# Shaping a minibinder against the molybdopterin synthase sulfur carrier subunit

The binder covered a patch of β-sheet on the bacterial molybdopterin synthase sulfur carrier subunit, together with adjoining loops and the edge of a helix. This surface combined aromatic and aliphatic side chains with polar and charged ones.

Target sequence: MQILYFAWVREQVGTAAEDLDLDPPGAATVGALIDLLRARSPRHAQALADRGRLRIAVNQDFATDETPVRPGDEIAIFPPVTGG

Starting minibinder, 94 residues: GLRRLVRELERLIRESKEPEYFHAVKLGKMAVHNAKKFLRGELSSKGAAAALKVVLYHAEEEYKKVPTPTGREFVRIVRGMYEEIDAVYLKELQ

This is the structural model for those sequences.
């Protein structure tokens, strides 16, 4: 699984991308994945603290916290778009 | 129209191999993916426009970090794709 960070999320986490091994059992859903990512470091915890400040895509499709995630998925994490 | 812009973005993605375009390429792939779902009837105009709006915003942010002609082209094409789909959505509201 590859995690991509954009904009201020990238700056706060301190990396543009990282690989995560979910084999098994890792995180079953986007929500569980975010919880797991928060535990990786203080920077992750701070960057990902407020779920309302994040948009998540799984394999180029925007997702909800209930969306399943699997090994090999590509996860993109963005801040929300203001003004629109 | 929209199909031409999708082809143009696919070409730009293929041509943009430098590491500095890693995120722009990923955003471009998102734009292509969602535009194709819209064209196949698998995503509503509203859903596709919303997706493209997010992609456009972040393509602009990537251009700020890598202000090159290539970065500008990513923004131009994604903006055009968003505008085409948004125009369809707005017409459907009539």
């Amino acid at each position: 699984m590859q995690i991509l960070y954009f904009a201020w999320v990238r700056e706060q986490v301190g990396t543009a991308a990282e690989d995560l091994d979910l084999d098994p059992p890792g995180a079953a859903t986007v929500g569980a994945l975010i919880d797991l990512l928060r535990a990786r470091s203080p920077r992750h915890a701070q960057a990902l603290a407020d779920r309302g400040r994040l948009r998540i895509a799984v394999n180029q499709d925007f997702a909800t916290d209930e969306t399943p995630v699997r090994p090999g998925d590509e996860i993109a994490i963005f801040p929300p778009v203001t003004g629109g | 129209g929209l199909r031409r812009l999708v082809r143009e973005l696919e070409r730009l993605i293929r041509e943009s191999k430098e590491p500095e375009y890693f995120h722009a390429v990923k955003l471009g792939k998102m734009a292509v993916h969602n535009a194709k779902k819209f064209l196949r009837g698998e995503l509503s105009s509203k859903g596709a426009a919303a997706a493209l709006k997010v992609v456009l915003y972040h393509a602009e942010e990537e251009y700020k970090k890598v202000p090159t002609p290539t970065g500008r082209e990513f923004v131009r094409i994604v903006r055009g794709m968003y505008e085409e789909i948004d125009a369809v959505y707005l017409k459907e509201l009539q």

All structures and outcomes below were predicted by computation, and none was checked by experiment.

## 1. His58Tyr

His58Tyr, in binder helix 3, made the modelled interface deteriorate. Histidine had rested against the target's Phe78 and Pro79. Tyrosine kept both, reached target Ala7 and Val81, and hydrogen-bonded to the Pro79 backbone. These added contacts did not explain the loss, and the starting design remained the current lead.

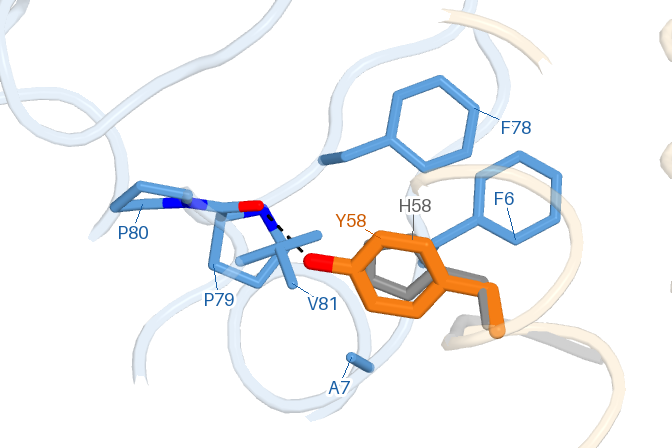
His58Tyr beside target Ala7, Phe78, Pro79 and Val81, with the old side chain gray, the new one orange and target residues blue. The close-ups each come from a single predicted structure, whose polar contacts are dashed; the text follows the consensus of the predictions, so the two can differ.

## 2. Glu20Lys

With Glu20Lys, the modelled interface stayed about the same. Neither side chain made lasting contact with the target from this binder loop, which probably explained why reversing the charge mattered little. The edit was not kept.

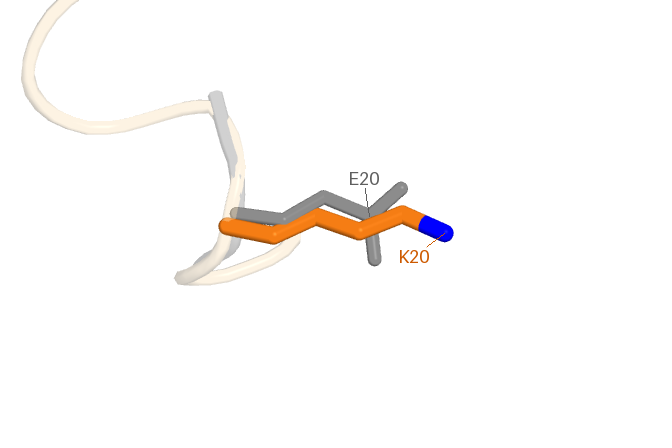
Glu20Lys, with no target residue near enough to draw.

## 3. Leu27Val and Lys37His

The modelled interface deteriorated under Leu27Val and Lys37His, both in helix 2, and the pair was dropped. Leucine had touched target Phe6 and Phe78, whereas the shorter valine reached only Phe6. Histidine merely grazed target Asp61, lysine's former salt-bridge partner. Either loss could have been responsible.

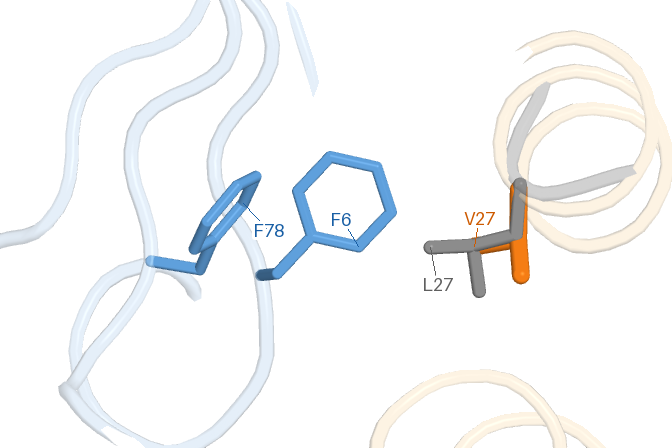
Leu27Val with target Phe6 and Phe78.

## 4. His23Glu and Lys65Arg

His23Glu in helix 2 and Lys65Arg in helix 3 left the modelled interface essentially unchanged and were not retained. Glutamate stayed against target Phe6 but lost histidine's hydrogen bonds to the backbone of target Tyr5 and Ala16. Arginine remained beside target Arg10 without lysine's salt bridge to target Glu11. A new contact between binder Phe22 and target Ala17 may have partly compensated.

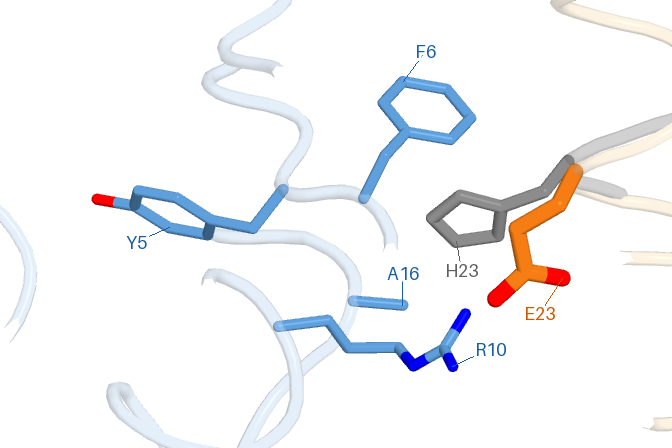
His23Glu with target Tyr5, Phe6, Arg10 and Ala16.

## 5. His33Ile

His33Ile, in helix 2, caused the modelled interface to deteriorate sharply and was discarded. The binder could no longer be placed reliably. Histidine had lain against target Gln60 and Asp61 and hydrogen-bonded to the latter, so a nonpolar side chain probably suited this polar loop poorly.

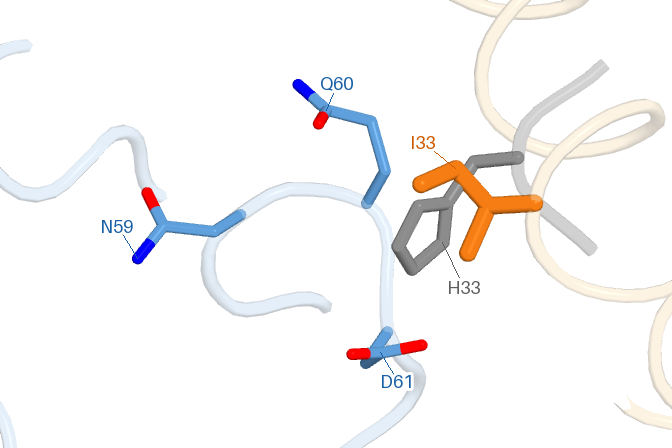
His33Ile with target Asn59, Gln60 and Asp61.

## 6. His23Gln

The modelled interface held steady with His23Gln, and the current lead stood. Glutamine preserved the hydrogen bond to the target's Tyr5 backbone and traded the one to Ala16 for one to Arg10, while binder Phe22 reached target Ala17. The exchange appeared roughly even.

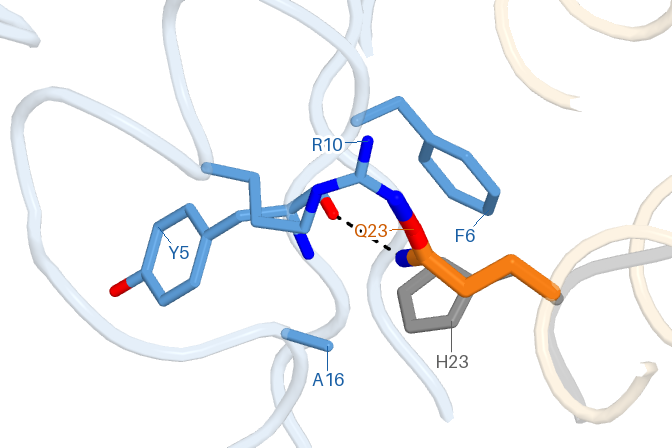
His23Gln with target Tyr5, Phe6, Arg10 and Ala16.

## 7. His23Gln, Lys53Arg and Val54Ile

Combining His23Gln with Lys53Arg and Val54Ile in helix 3 improved the modelled interface, and this design became the current lead. Glutamine behaved as in step 6. Arginine gave up lysine's contact with target Gly84 and only brushed target Val81. Isoleucine, like valine, sat against target Phe62 and Val81, where its extra carbon may have filled space better. Since glutamine alone had been neutral, the helix 3 edits likely contributed, though neither was isolated.

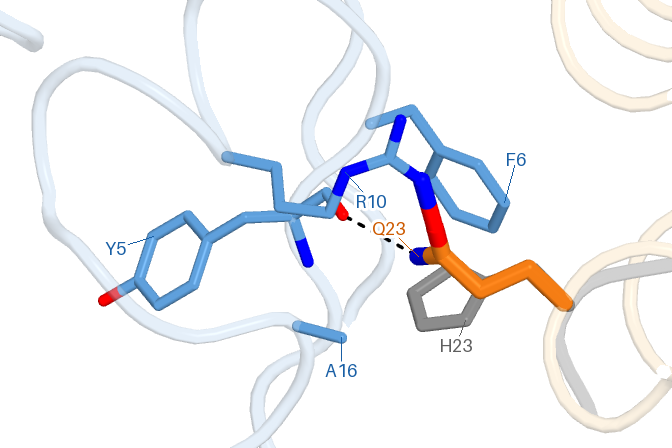
His23Gln among target Tyr5, Phe6, Arg10 and Ala16.

## 8. Gln23His, Arg53Lys and His58Phe

Gln23His, Arg53Lys and His58Phe together made no appreciable difference to the modelled interface and were set aside. Histidine reproduced glutamine's contacts, lysine found no stable partner, and phenylalanine touched target Ala7 and Val81 as well as Phe78 and Pro79. That two edits from step 7 could be undone hinted that binder Ile54 mattered, although the new phenylalanine clouded the comparison.

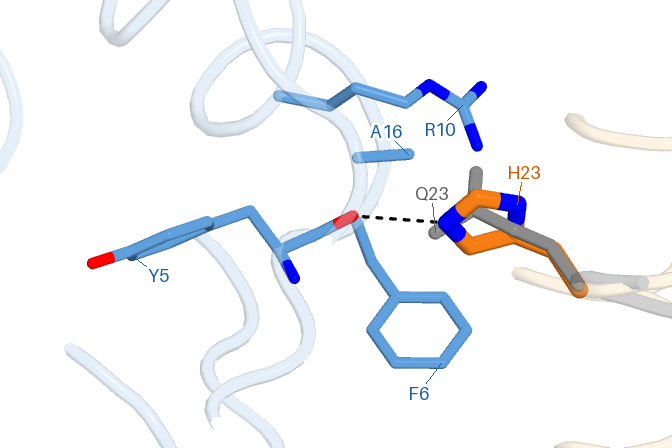
Gln23His with target Tyr5, Phe6, Arg10 and Ala16.

## 9. Met30Thr

After Met30Thr, in helix 2, the modelled interface deteriorated severely, leaving no dependable binding arrangement. Methionine had spanned target Gln60, Phe62 and Phe78. Short, polar threonine presumably could not fill that largely aromatic space, and methionine was retained.

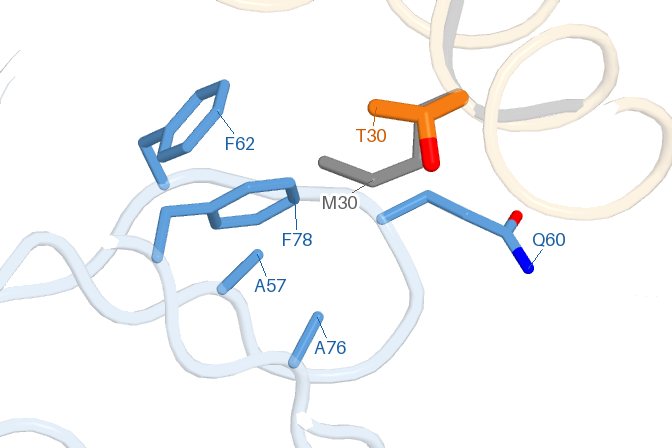
Met30Thr, laid onto the earlier design's pose, with target Ala57, Gln60, Phe62, Ala76 and Phe78.

## 10. Asn34His and Ala51Ile

Asn34His in helix 2 and Ala51Ile in helix 3 brought a large deterioration of the modelled interface and were rejected. Histidine kept the hydrogen bond to the target's Gln60 backbone, and isoleucine still met target Phe62. Elsewhere, however, binder Gln23 lost target Arg10 and binder Leu27 lost target Phe78. The added bulk may have shifted the binder, disturbing contacts away from the edits.

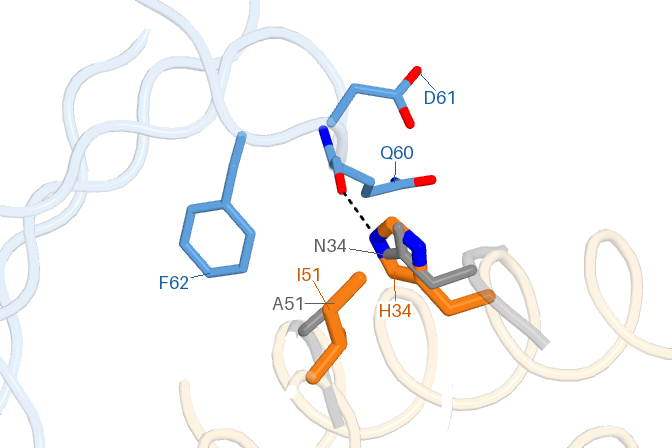
Asn34His and Ala51Ile with target Gln60, Asp61 and Phe62.

## 11. His33Gln and Lys37His

The modelled interface deteriorated greatly with His33Gln and Lys37His, and neither was kept. The binder's position became uncertain. Both original residues had engaged target Asp61, through a hydrogen bond and a salt bridge respectively, suggesting that this carboxylate was an important anchor.

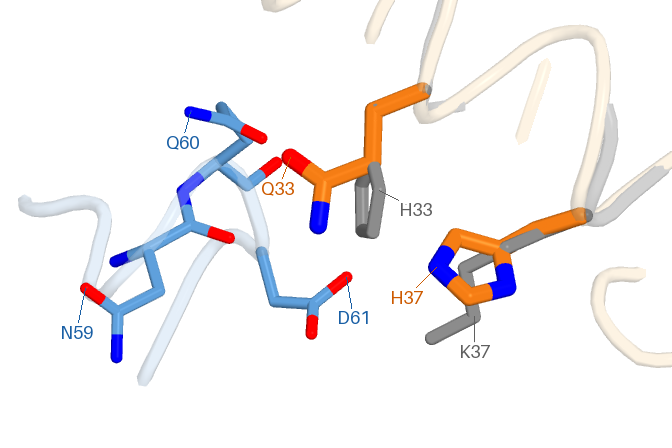
His33Gln and Lys37His, laid onto the earlier design's pose, with target Asn59, Gln60 and Asp61.

## 12. Gln23Tyr and Arg53Lys

Gln23Tyr with Arg53Lys made the modelled interface deteriorate, so the current lead stayed. Tyrosine hydrogen-bonded to the target's Ala16 backbone but lost the bonds to Tyr5 and Arg10, while lysine regained target Gly84. Binder Phe22 and Lys65 also lost their packing against target Ala17 and Arg10, respectively. Since step 8 had tolerated Arg53Lys, the bulky tyrosine was the likelier cause.

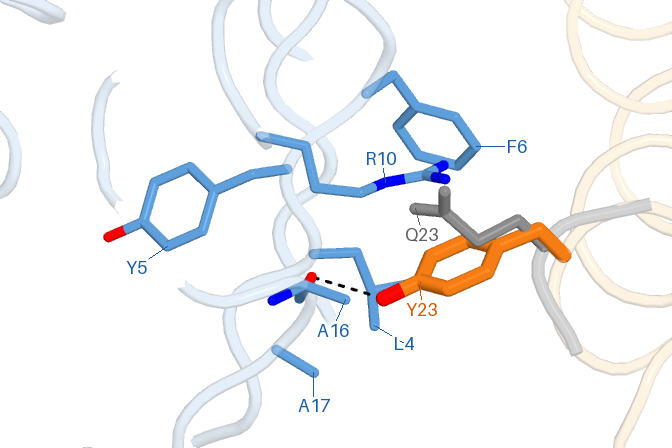
Gln23Tyr with target Tyr5, Phe6, Arg10, Ala16 and Ala17.

## 13. Gln23Glu, Leu27Ala and Ile54Leu

A steep deterioration of the modelled interface followed Gln23Glu, Leu27Ala and Ile54Leu, and all were dropped. No trustworthy complex emerged. Alanine probably could not cover target Phe6 and Phe78, glutamate lacked glutamine's hydrogen-bond donor, and leucine changed the shape facing target Phe62 and Val81. Their effects could not be separated.

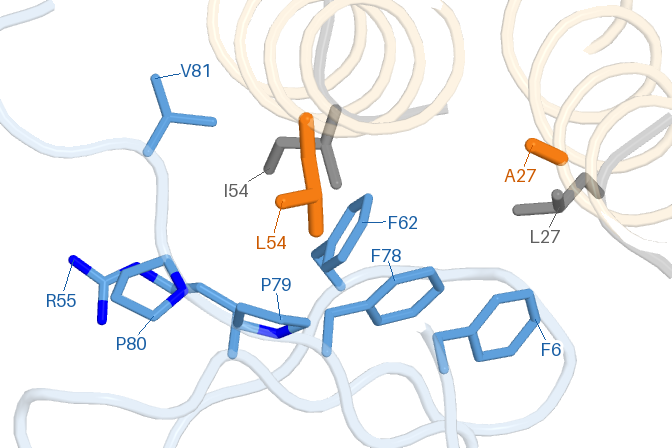
Ile54Leu and Leu27Ala with target Phe6, Phe62, Phe78 and Val81.

## 14. Gln23His and His58Phe

Gln23His and His58Phe left the modelled interface much as it was and were not adopted. Histidine again matched glutamine's contacts, and phenylalanine again added target Ala7 and Val81, while binder Phe22 lost target Ala17. As in step 8, the larger ring brought no evident benefit.

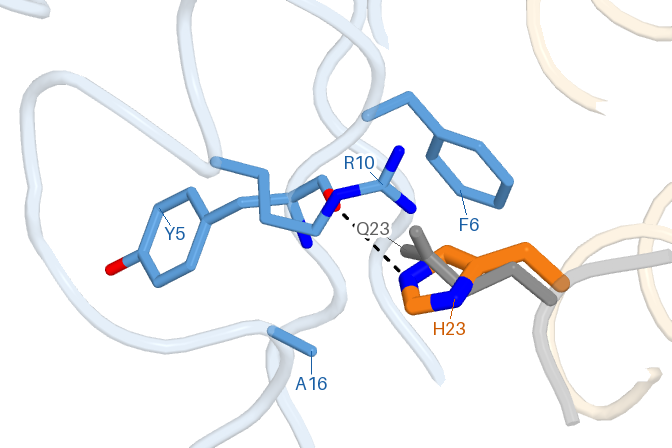
Gln23His beside target Tyr5, Phe6, Arg10 and Ala16.

## 15. Lys65Arg and Asp86Asn

With Lys65Arg and Asp86Asn the modelled interface improved, and both entered the current lead. Arginine stayed against the like-charged target Arg10 and lost the salt bridge to target Glu11. Binder position 86, in helix 4, had no persistent target contact before or after. The contacts did not explain this gain.

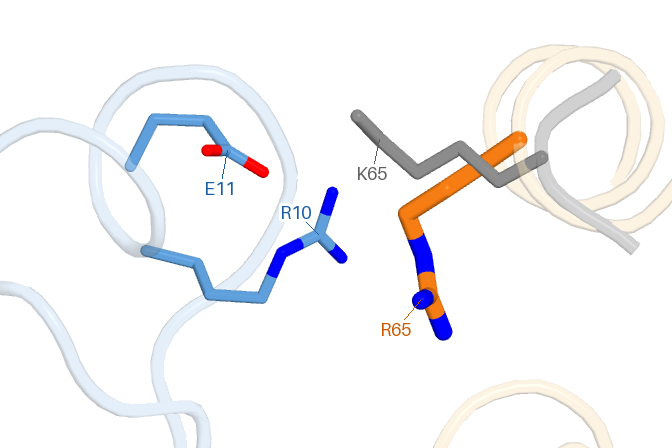
Lys65Arg with target Arg10 and Glu11.

## 16. Gln23Asp and Arg65Trp

Under Gln23Asp and Arg65Trp the modelled interface deteriorated drastically, and the pair was discarded. The binder had no reliable placement. Aspartate, shorter and lacking a side-chain donor, may have lost glutamine's bond to the target's Tyr5 backbone, or tryptophan may have crowded target Arg10.

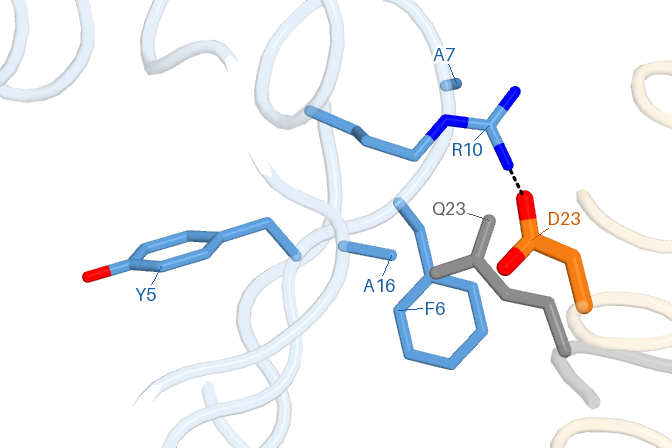
Gln23Asp with target Tyr5, Phe6, Ala7, Arg10 and Ala16.

## 17. His58Ser

His58Ser improved the modelled interface greatly and was kept. Serine touched target Phe78 but no longer Pro79, which binder Tyr57 now reached. Binder Lys26 gained target Phe6, and binder Arg53 settled against target Val81. Meanwhile binder Ile54 lost Val81, and binder Glu62 lost its salt bridge to target Arg10. Since tyrosine had hurt here and phenylalanine had shown no benefit, a small side chain plausibly let the helices seat better.

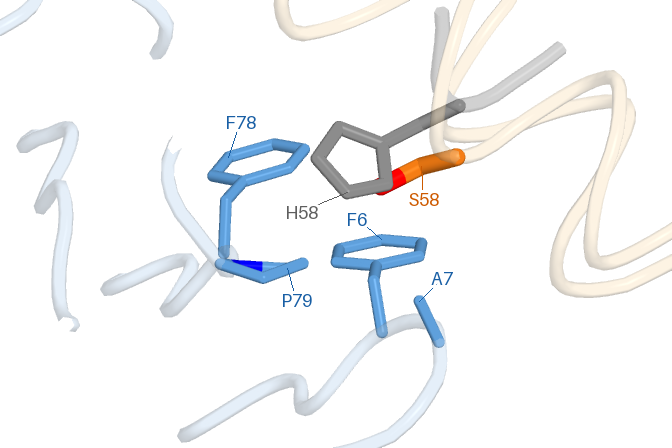
His58Ser with target Phe6, Ala7, Phe78 and Pro79.

## What the target asked of a binder

The best design came from step 17 and carried His23Gln, Lys53Arg, Val54Ile, His58Ser, Lys65Arg and Asp86Asn. Its modelled interface was confidently predicted and greatly improved over the start.

Final sequence: GLRRLVRELERLIRESKEPEYFQAVKLGKMAVHNAKKFLRGELSSKGAAAALRIVLYSAEEEYKRVPTPTGREFVRIVRGMYEEINAVYLKELQ

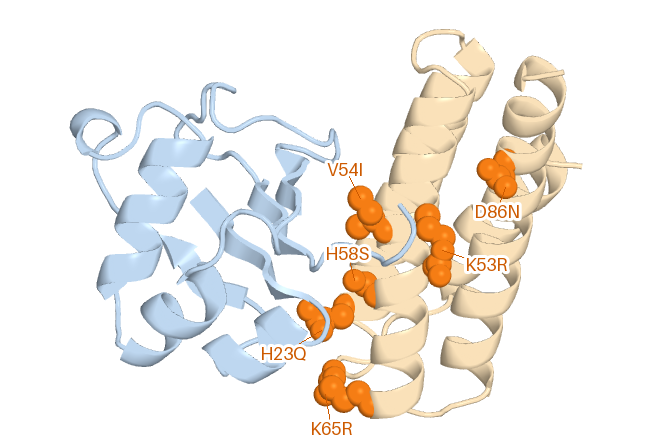
The final complex, with the target pale blue, the binder pale orange and side chains that differ from the start as orange spheres.

The predictions favored hydrophobic binder residues over the target's Phe6, Phe62 and Phe78: leucine at 27, a long methionine at 30 and probably isoleucine at 54. Beside these, they favored binder His33 and Lys37 as polar partners for target Asp61, and glutamine or histidine at binder position 23 to hydrogen-bond with the target backbone. The clearest single gain came from a small serine at binder position 58, while Arg65 and Asn86 were supported only as a pair.

The predictions disfavored threonine at binder position 30, isoleucine at 33 and tyrosine at 58. Combined edits also argued, less directly, against shortening Leu27, replacing Lys37 with histidine, enlarging Asn34 and Ala51 together, or placing tyrosine or aspartate at 23 in the binder. Overall, they favored side chains sized to the available space over those that simply touched more of the target.